# Nanobody designs against a Gracilibacillus SLAP domain-containing protein

The target is a SLAP domain-containing protein from Gracilibacillus.

Target sequence: MQRLLLEDKWKKTISNQDLDIIEKVFNQTKTAEENEQIRIVPIRFAVNHRKDLLCITLIHNYAETNVDLTKVEINIRKNDEILASHLFEENRLQLDAKTSMPWTFIFPEDVIGKHDISGELSIDINYWKND

Starting nanobody sequence: QVQLVESGGGLVQAGGSLRLSCTASGRTSSIGSMAWFRQAPGKERDRVSAIFIPPGQTWYHDSVKGRFTISRDNAKNTVYLQMNSLKPEDTAVYYCAALVPSSRSRRSSAYYWGQGTQVTVSS

Predicted structure:
């Protein structure tokens, strides 16, 4: 049975409104498609006062084994075109088997460049299994 | 949908240099990153270096930092790997790869692969 892991640090730093949305999205997406192992689901995109792009996500590990996402490539798309691609090194981003976890990826303004980030954005994930 | 052609491998003495090239064709606008991997006999294929598109940030495996440099010529859709101070342990087949990203792993997060080019570093 898929489990939702909410770290205490996460609970203290995210709004109650976002927590409610995450739980709803978890229940809607907790079942894997055939042969699916890892899925990233966008919750919300936001821009802070420094013009960083915050990508609030829910990451699913549907597999029966733990997955190490401490080195993960994250891409932002608009209209099927890649606006940014970045390797994040996130020491705490490890998911137990059958576990889902919210995670916020922060793209500084200089990583996004001069691209128009208004409108509908999507997010993609790729990871290294061993390093 | 994406085709990759590598060149530049060969035999070189330890301490020498080689420059690998990889040209992408096809649906290149969907590429999120390009990378070099290598595979020595009896070992798993390991990522050596990557370049991210955009904004063109780079990544290097610790074993090659300071010796290898990845770069990209946007006009030619070509990625280079400049390999300096080569060591016998760098001997491997080197593969160019292009990542077309996806929100779902294993079925849609795929590297497109080149044919590989042999690099042999002799003592």

Every structure and binding effect described here is a computational prediction, not a measurement.

## The CDR2 and CDR3 loops

Design 1 makes the nanobody replacements Phe52→His in CDR2 and Arg104→Tyr in CDR3 (numbering is sequential along each chain). The starting nanobody, which serves as the parent sequence, has no reliable pose on the target, so neither old residue has known contacts. The pair is predicted to be deleterious. The pose stays uncertain, leaving no structural explanation.

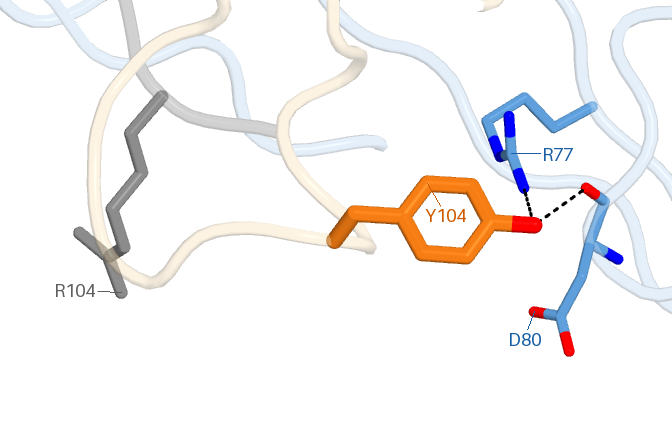
Arg104→Tyr near target Arg77 and Asp80, with the old binder overlaid on the new pose, the old side chain gray, the new one orange and target residues blue. These views use one predicted model apiece and draw its polar contacts as dashes; some don't hold up in repeat predictions, and the text doesn't count them.

Design 2 combines Phe52→Thr and Pro55→Ile, removing an aromatic ring and a backbone constraint from CDR2 at positions with no assigned partners. Predicted affinity is lower. No pose settles, and the parent sequence is kept.

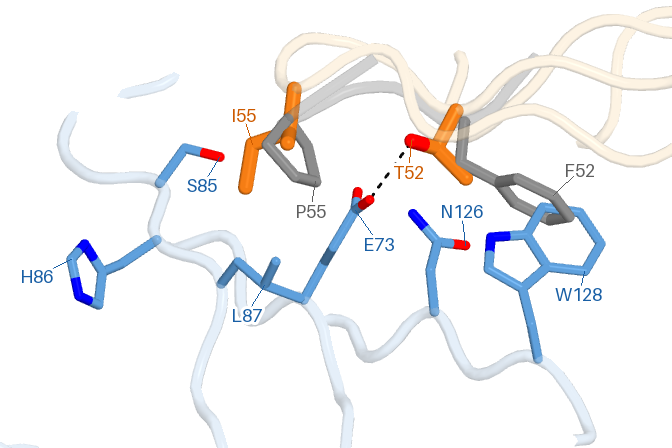
Phe52→Thr and Pro55→Ile with target Glu73, Ser85, Leu87 and Trp128, the old binder overlaid on the new pose.

In design 3, Pro54→Val in CDR2 and Ser103→Ile in CDR3 put branched, nonpolar side chains where contacts are undefined. This is expected to hurt, and the nanobody still lacks a dependable placement.

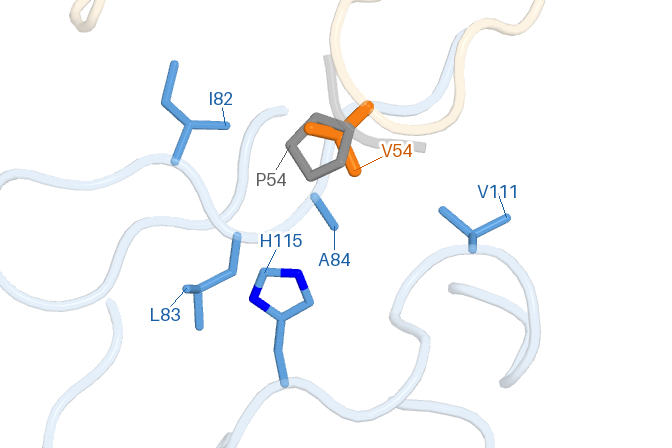
Pro54→Val with target Ile82, Leu83, Ala84 and Val111.

Design 4 changes two CDR3 residues of unknown contact, Ser103→Leu and Tyr111→Arg. The model predicts lower affinity. Without a credible complex, the effects of the added bulk and the added charge cannot be told apart.

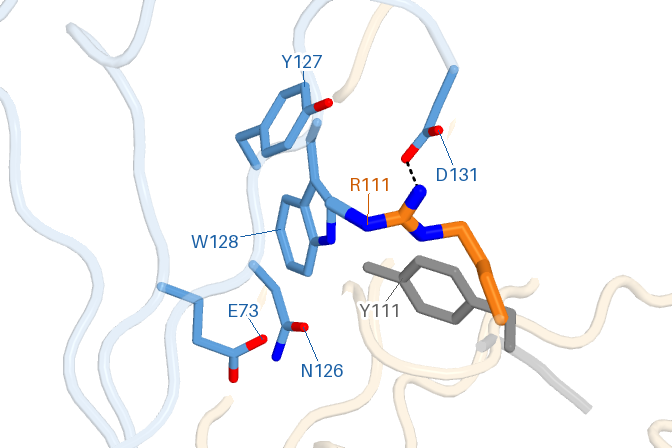
Tyr111→Arg with target Glu73, Asn126, Trp128 and Asp131.

Design 5 carries Pro101→Ala and Arg104→Asn, again at CDR3 positions without established partners. The pair is predicted to be neutral. Dropping a proline ring and a positive charge leaves the pose unresolved, and the parent sequence stays.

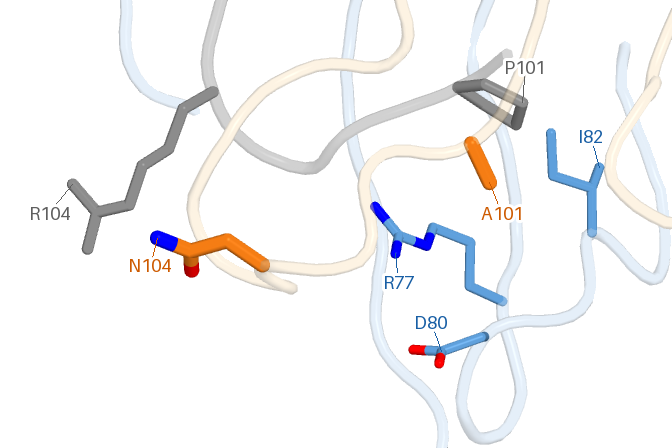
Pro101→Ala and Arg104→Asn with target Arg77, Asp80 and Ile82, the old binder overlaid on the new pose.

## Across the three CDR loops

Design 6 introduces aromatic rings through Gly32→Tyr in CDR1 and Arg107→Phe in CDR3, where the old contacts are unknown. They are expected to hurt. The extra hydrophobic surface brings no trustworthy pose.

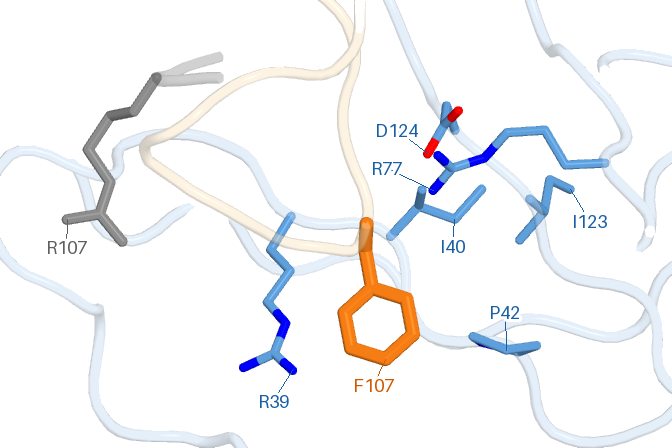
Arg107→Phe with target Arg39, Ile40, Pro42 and Asp124, the old binder overlaid on the new pose.

Design 7 tries Leu99→Ile and Arg104→Ile in CDR3, neither old residue having a defined partner. Predicted affinity falls. One replacement shifts a branch point and the other removes a charge, but no contacts emerge to explain the result.

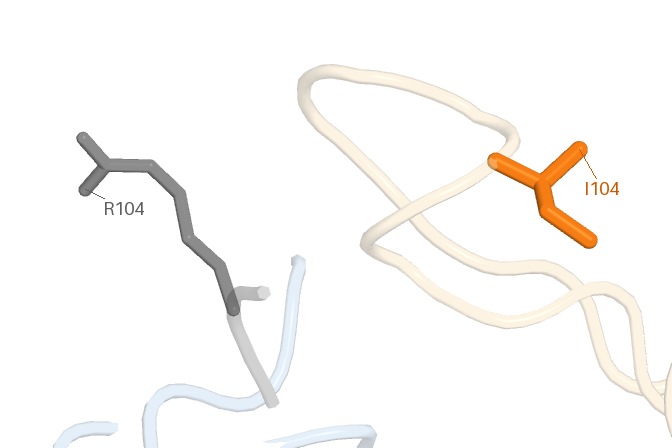
Arg104→Ile, with the old binder overlaid on the new pose and no target residue near enough to draw.

In design 8, Ser30→Asp and Gly32→Ala add a negative charge and a methyl group to CDR1, whose contacts are undetermined. The combination is predicted to be deleterious. Both Gly32 replacements have now accompanied a loss, though neither is tested alone or yields a settled pose.

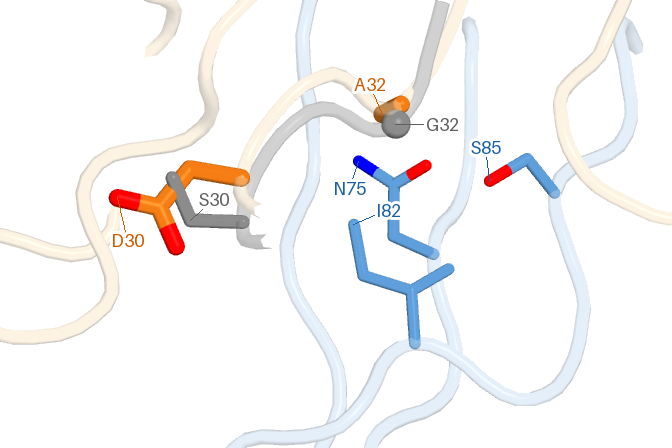
Ser30→Asp and Gly32→Ala with target Asn75, Ile82 and Ser85.

Design 9 pairs Pro54→Leu in CDR2 with Arg107→Gln in CDR3, with no known contacts for either old residue. Affinity is predicted to drop. The placement remains ambiguous, so the cause does too.

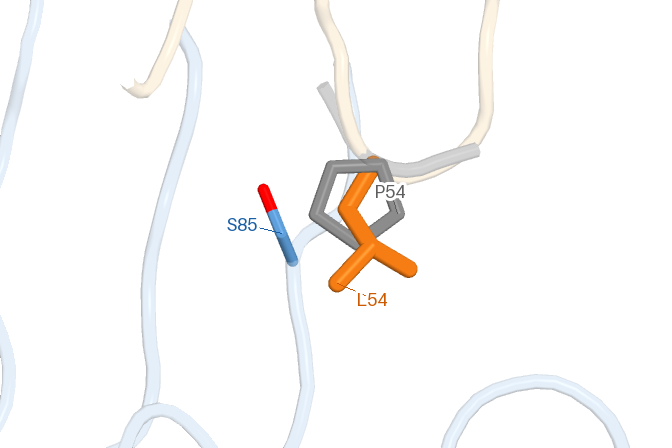
Pro54→Leu near target Ser85, the old binder overlaid on the new pose.

Design 10 exchanges two serines without assigned partners, Ser33→Leu in CDR1 and Ser109→Asp in CDR3. This is expected to hurt, and it gives no interface firm enough to interpret.

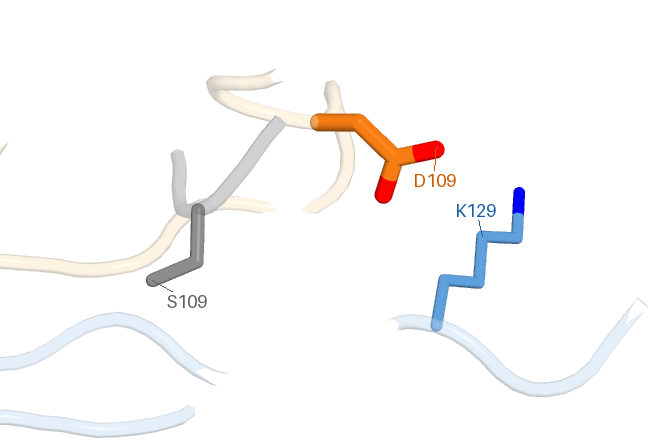
Ser109→Asp near target Lys129, the old binder overlaid on the new pose.

Design 11 uses Ser33→Lys and Arg104→Ile, effectively moving a positive charge from CDR3 to CDR1 between sites of unknown contact. Predicted affinity is lower, with the pose still in doubt. The starting nanobody remains the parent sequence.

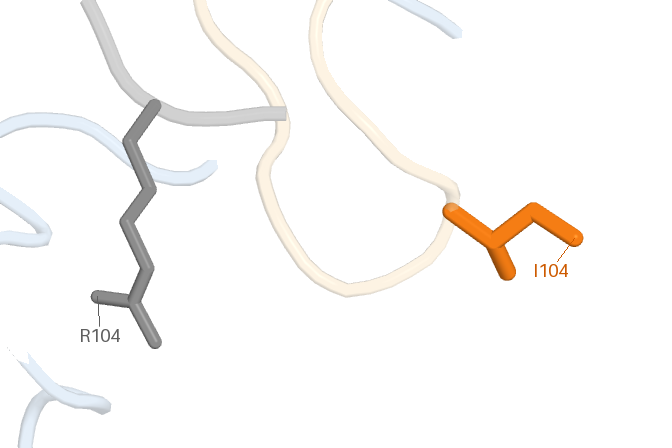
Arg104→Ile, the old binder overlaid on the new pose, with no target residue within drawing distance.

## The middle of CDR2 and CDR3

Design 12 brings together Ile53→Trp in CDR2 and Arg106→Ser in CDR3, where neither old residue has defined contacts. The pair is predicted to be strongly beneficial and becomes the parent sequence. The nanobody now has a well-defined pose, yet Trp53 only grazes target Ile82 and Ser85, and Ser106 makes no lasting contact.

These contacts do little to explain so large a gain. Tryptophan may support the shape of CDR2, or losing arginine may let CDR3 settle, but neither replacement can be credited alone.

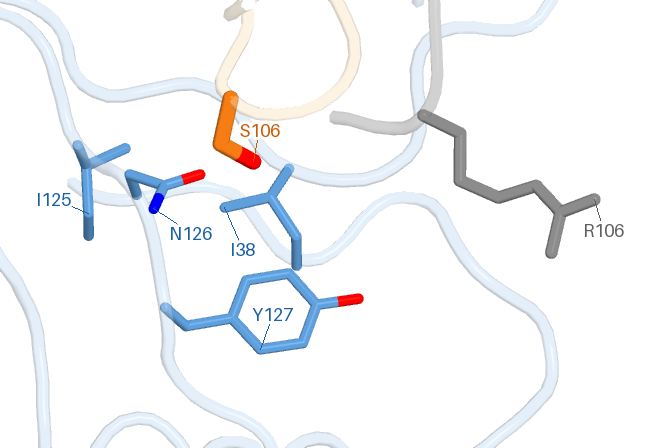
Arg106→Ser with target Ile38, Ile125, Asn126 and Tyr127, the old binder overlaid on the new pose.

Design 13 makes Pro54→Val and Ser103→Arg. In the parent sequence, Pro54 rests against target Leu83 and Ala84, while Ser103 lies against target Arg77. Predicted affinity is much lower, the reliable pose is lost, and both replacements are discarded.

An arginine beside target Arg77 could bring crowding and charge repulsion, while valine may loosen a turn that proline holds in shape. Either reading fits the earlier losses with Val or Leu at position 54 and the bulkier Ile or Leu at 103, though all came with a second replacement.

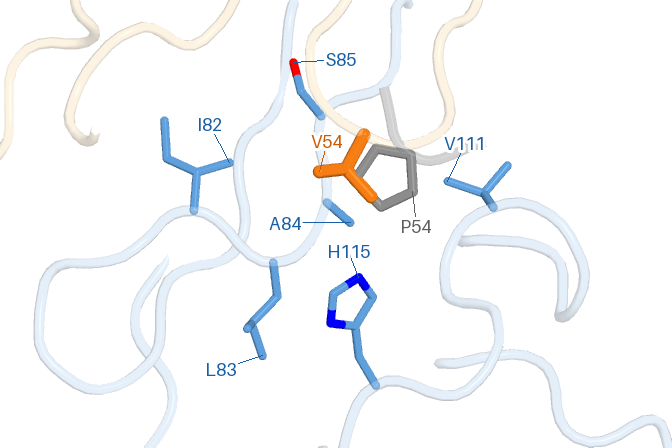
Pro54→Val with target Leu83, Ala84, Ser85 and Val111.

## The first residues of CDR3

Design 14 makes Leu99→Trp and Ser102→Gly. Leu99 sits against target Glu73 and Asn126, and Ser102 just brushes target Arg77 and Asp124. The pair is predicted to be beneficial and is carried into the parent sequence.

Trp99 keeps the same partners, perhaps covering them more fully with its broad ring. Gly102 hydrogen-bonds through its backbone to target Arg77 and Asp124. Nearby, nanobody Arg104 gains contact with target Asn79 and a backbone hydrogen bond to Asp80, and nanobody Arg107 gains a salt bridge to target Glu36. The Pro101 backbone loses its hydrogen bond to target Arg77. Glycine's flexibility may let the loop reseat, although its share of the gain cannot be separated from tryptophan's.

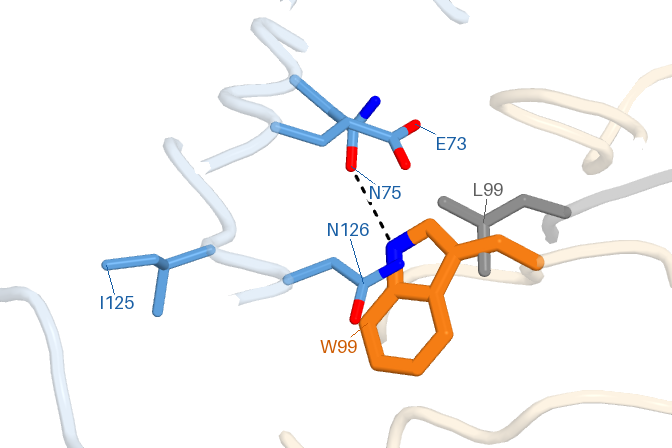
Leu99→Trp with target Glu73, Asn75, Ile125 and Asn126.

Design 15 tests Trp99→Phe and Pro101→Ala. Trp99 covers target Glu73 and Asn126, and Pro101 nestles against target Asn75, Ile82 and Asp124. The change is predicted to be neutral, so the parent sequence is retained. Phe99 keeps both partners, while Ala101 touches target Arg77 instead. A smaller aromatic ring may suffice at 99, and proline seems dispensable at 101, as design 5 also suggests, though opposing effects could cancel.

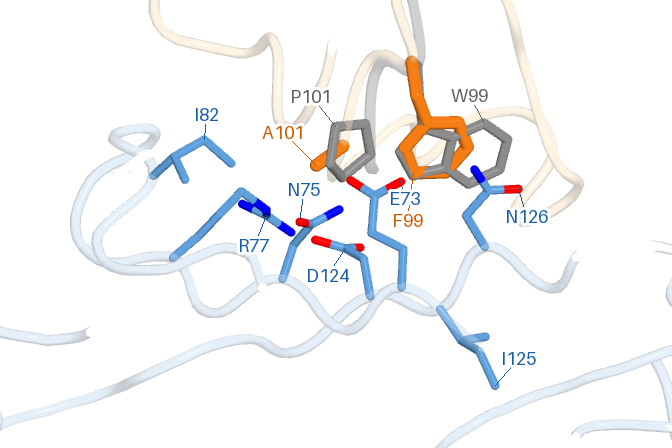
Trp99→Phe and Pro101→Ala with target Glu73, Asn75, Arg77, Ile82, Asp124 and Asn126.

## The whole interface

The best design is design 14, carrying Ile53→Trp, Leu99→Trp, Ser102→Gly and Arg106→Ser. Its interface is modelled with confidence, and its predicted affinity is far higher than that of the starting nanobody.

Final nanobody sequence: QVQLVESGGGLVQAGGSLRLSCTASGRTSSIGSMAWFRQAPGKERDRVSAIFWPPGQTWYHDSVKGRFTISRDNAKNTVYLQMNSLKPEDTAVYYCAAWVPGSRSSRSSAYYWGQGTQVTVSS

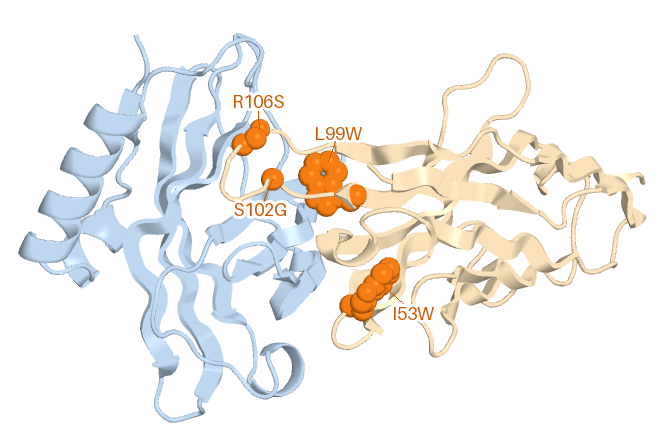
The final complex, with the target pale blue, the nanobody pale orange and side chains that differ from the start as orange spheres.

The predictions favor a binder that covers the target's strands with rings and hydrogen bonds. Nanobody Phe52 and Trp59 both meet target Leu87 and Trp128, with Ala50 and framework Arg47 also against Trp128. Pro54 fits target Leu83 and Ala84, and Pro55 reaches Val111 in a helix. Hydrogen bonds join the nanobody's Gly32 backbone to target Ser85, Ser33 to Glu73, Gln57 to His86 and the Leu87 backbone, and Tyr111 to Asn126. These roles come from the modelled complex and are not tested individually.

In CDR3, the predictions favor an aromatic residue at 99 over target Glu73 and Asn126, together with glycine at 102, whose backbone bonds to target Arg77 and Asp124. Position 101 appears to accept proline or alanine. Nanobody Arg107 suits the acidic target loop residues Glu33 and Glu36, despite the nearby positive charge of target Arg39. Trp53 and Ser106 are best kept as a pair, although their benefit is unexplained.

The predictions argue most strongly against replacing Pro54 while placing arginine at 103, beside target Arg77. More tentatively, they discourage larger side chains at nanobody positions 32, 33 and 103 and the loss of Phe52 or Arg107, since each appears only in paired replacements with lower predicted affinity.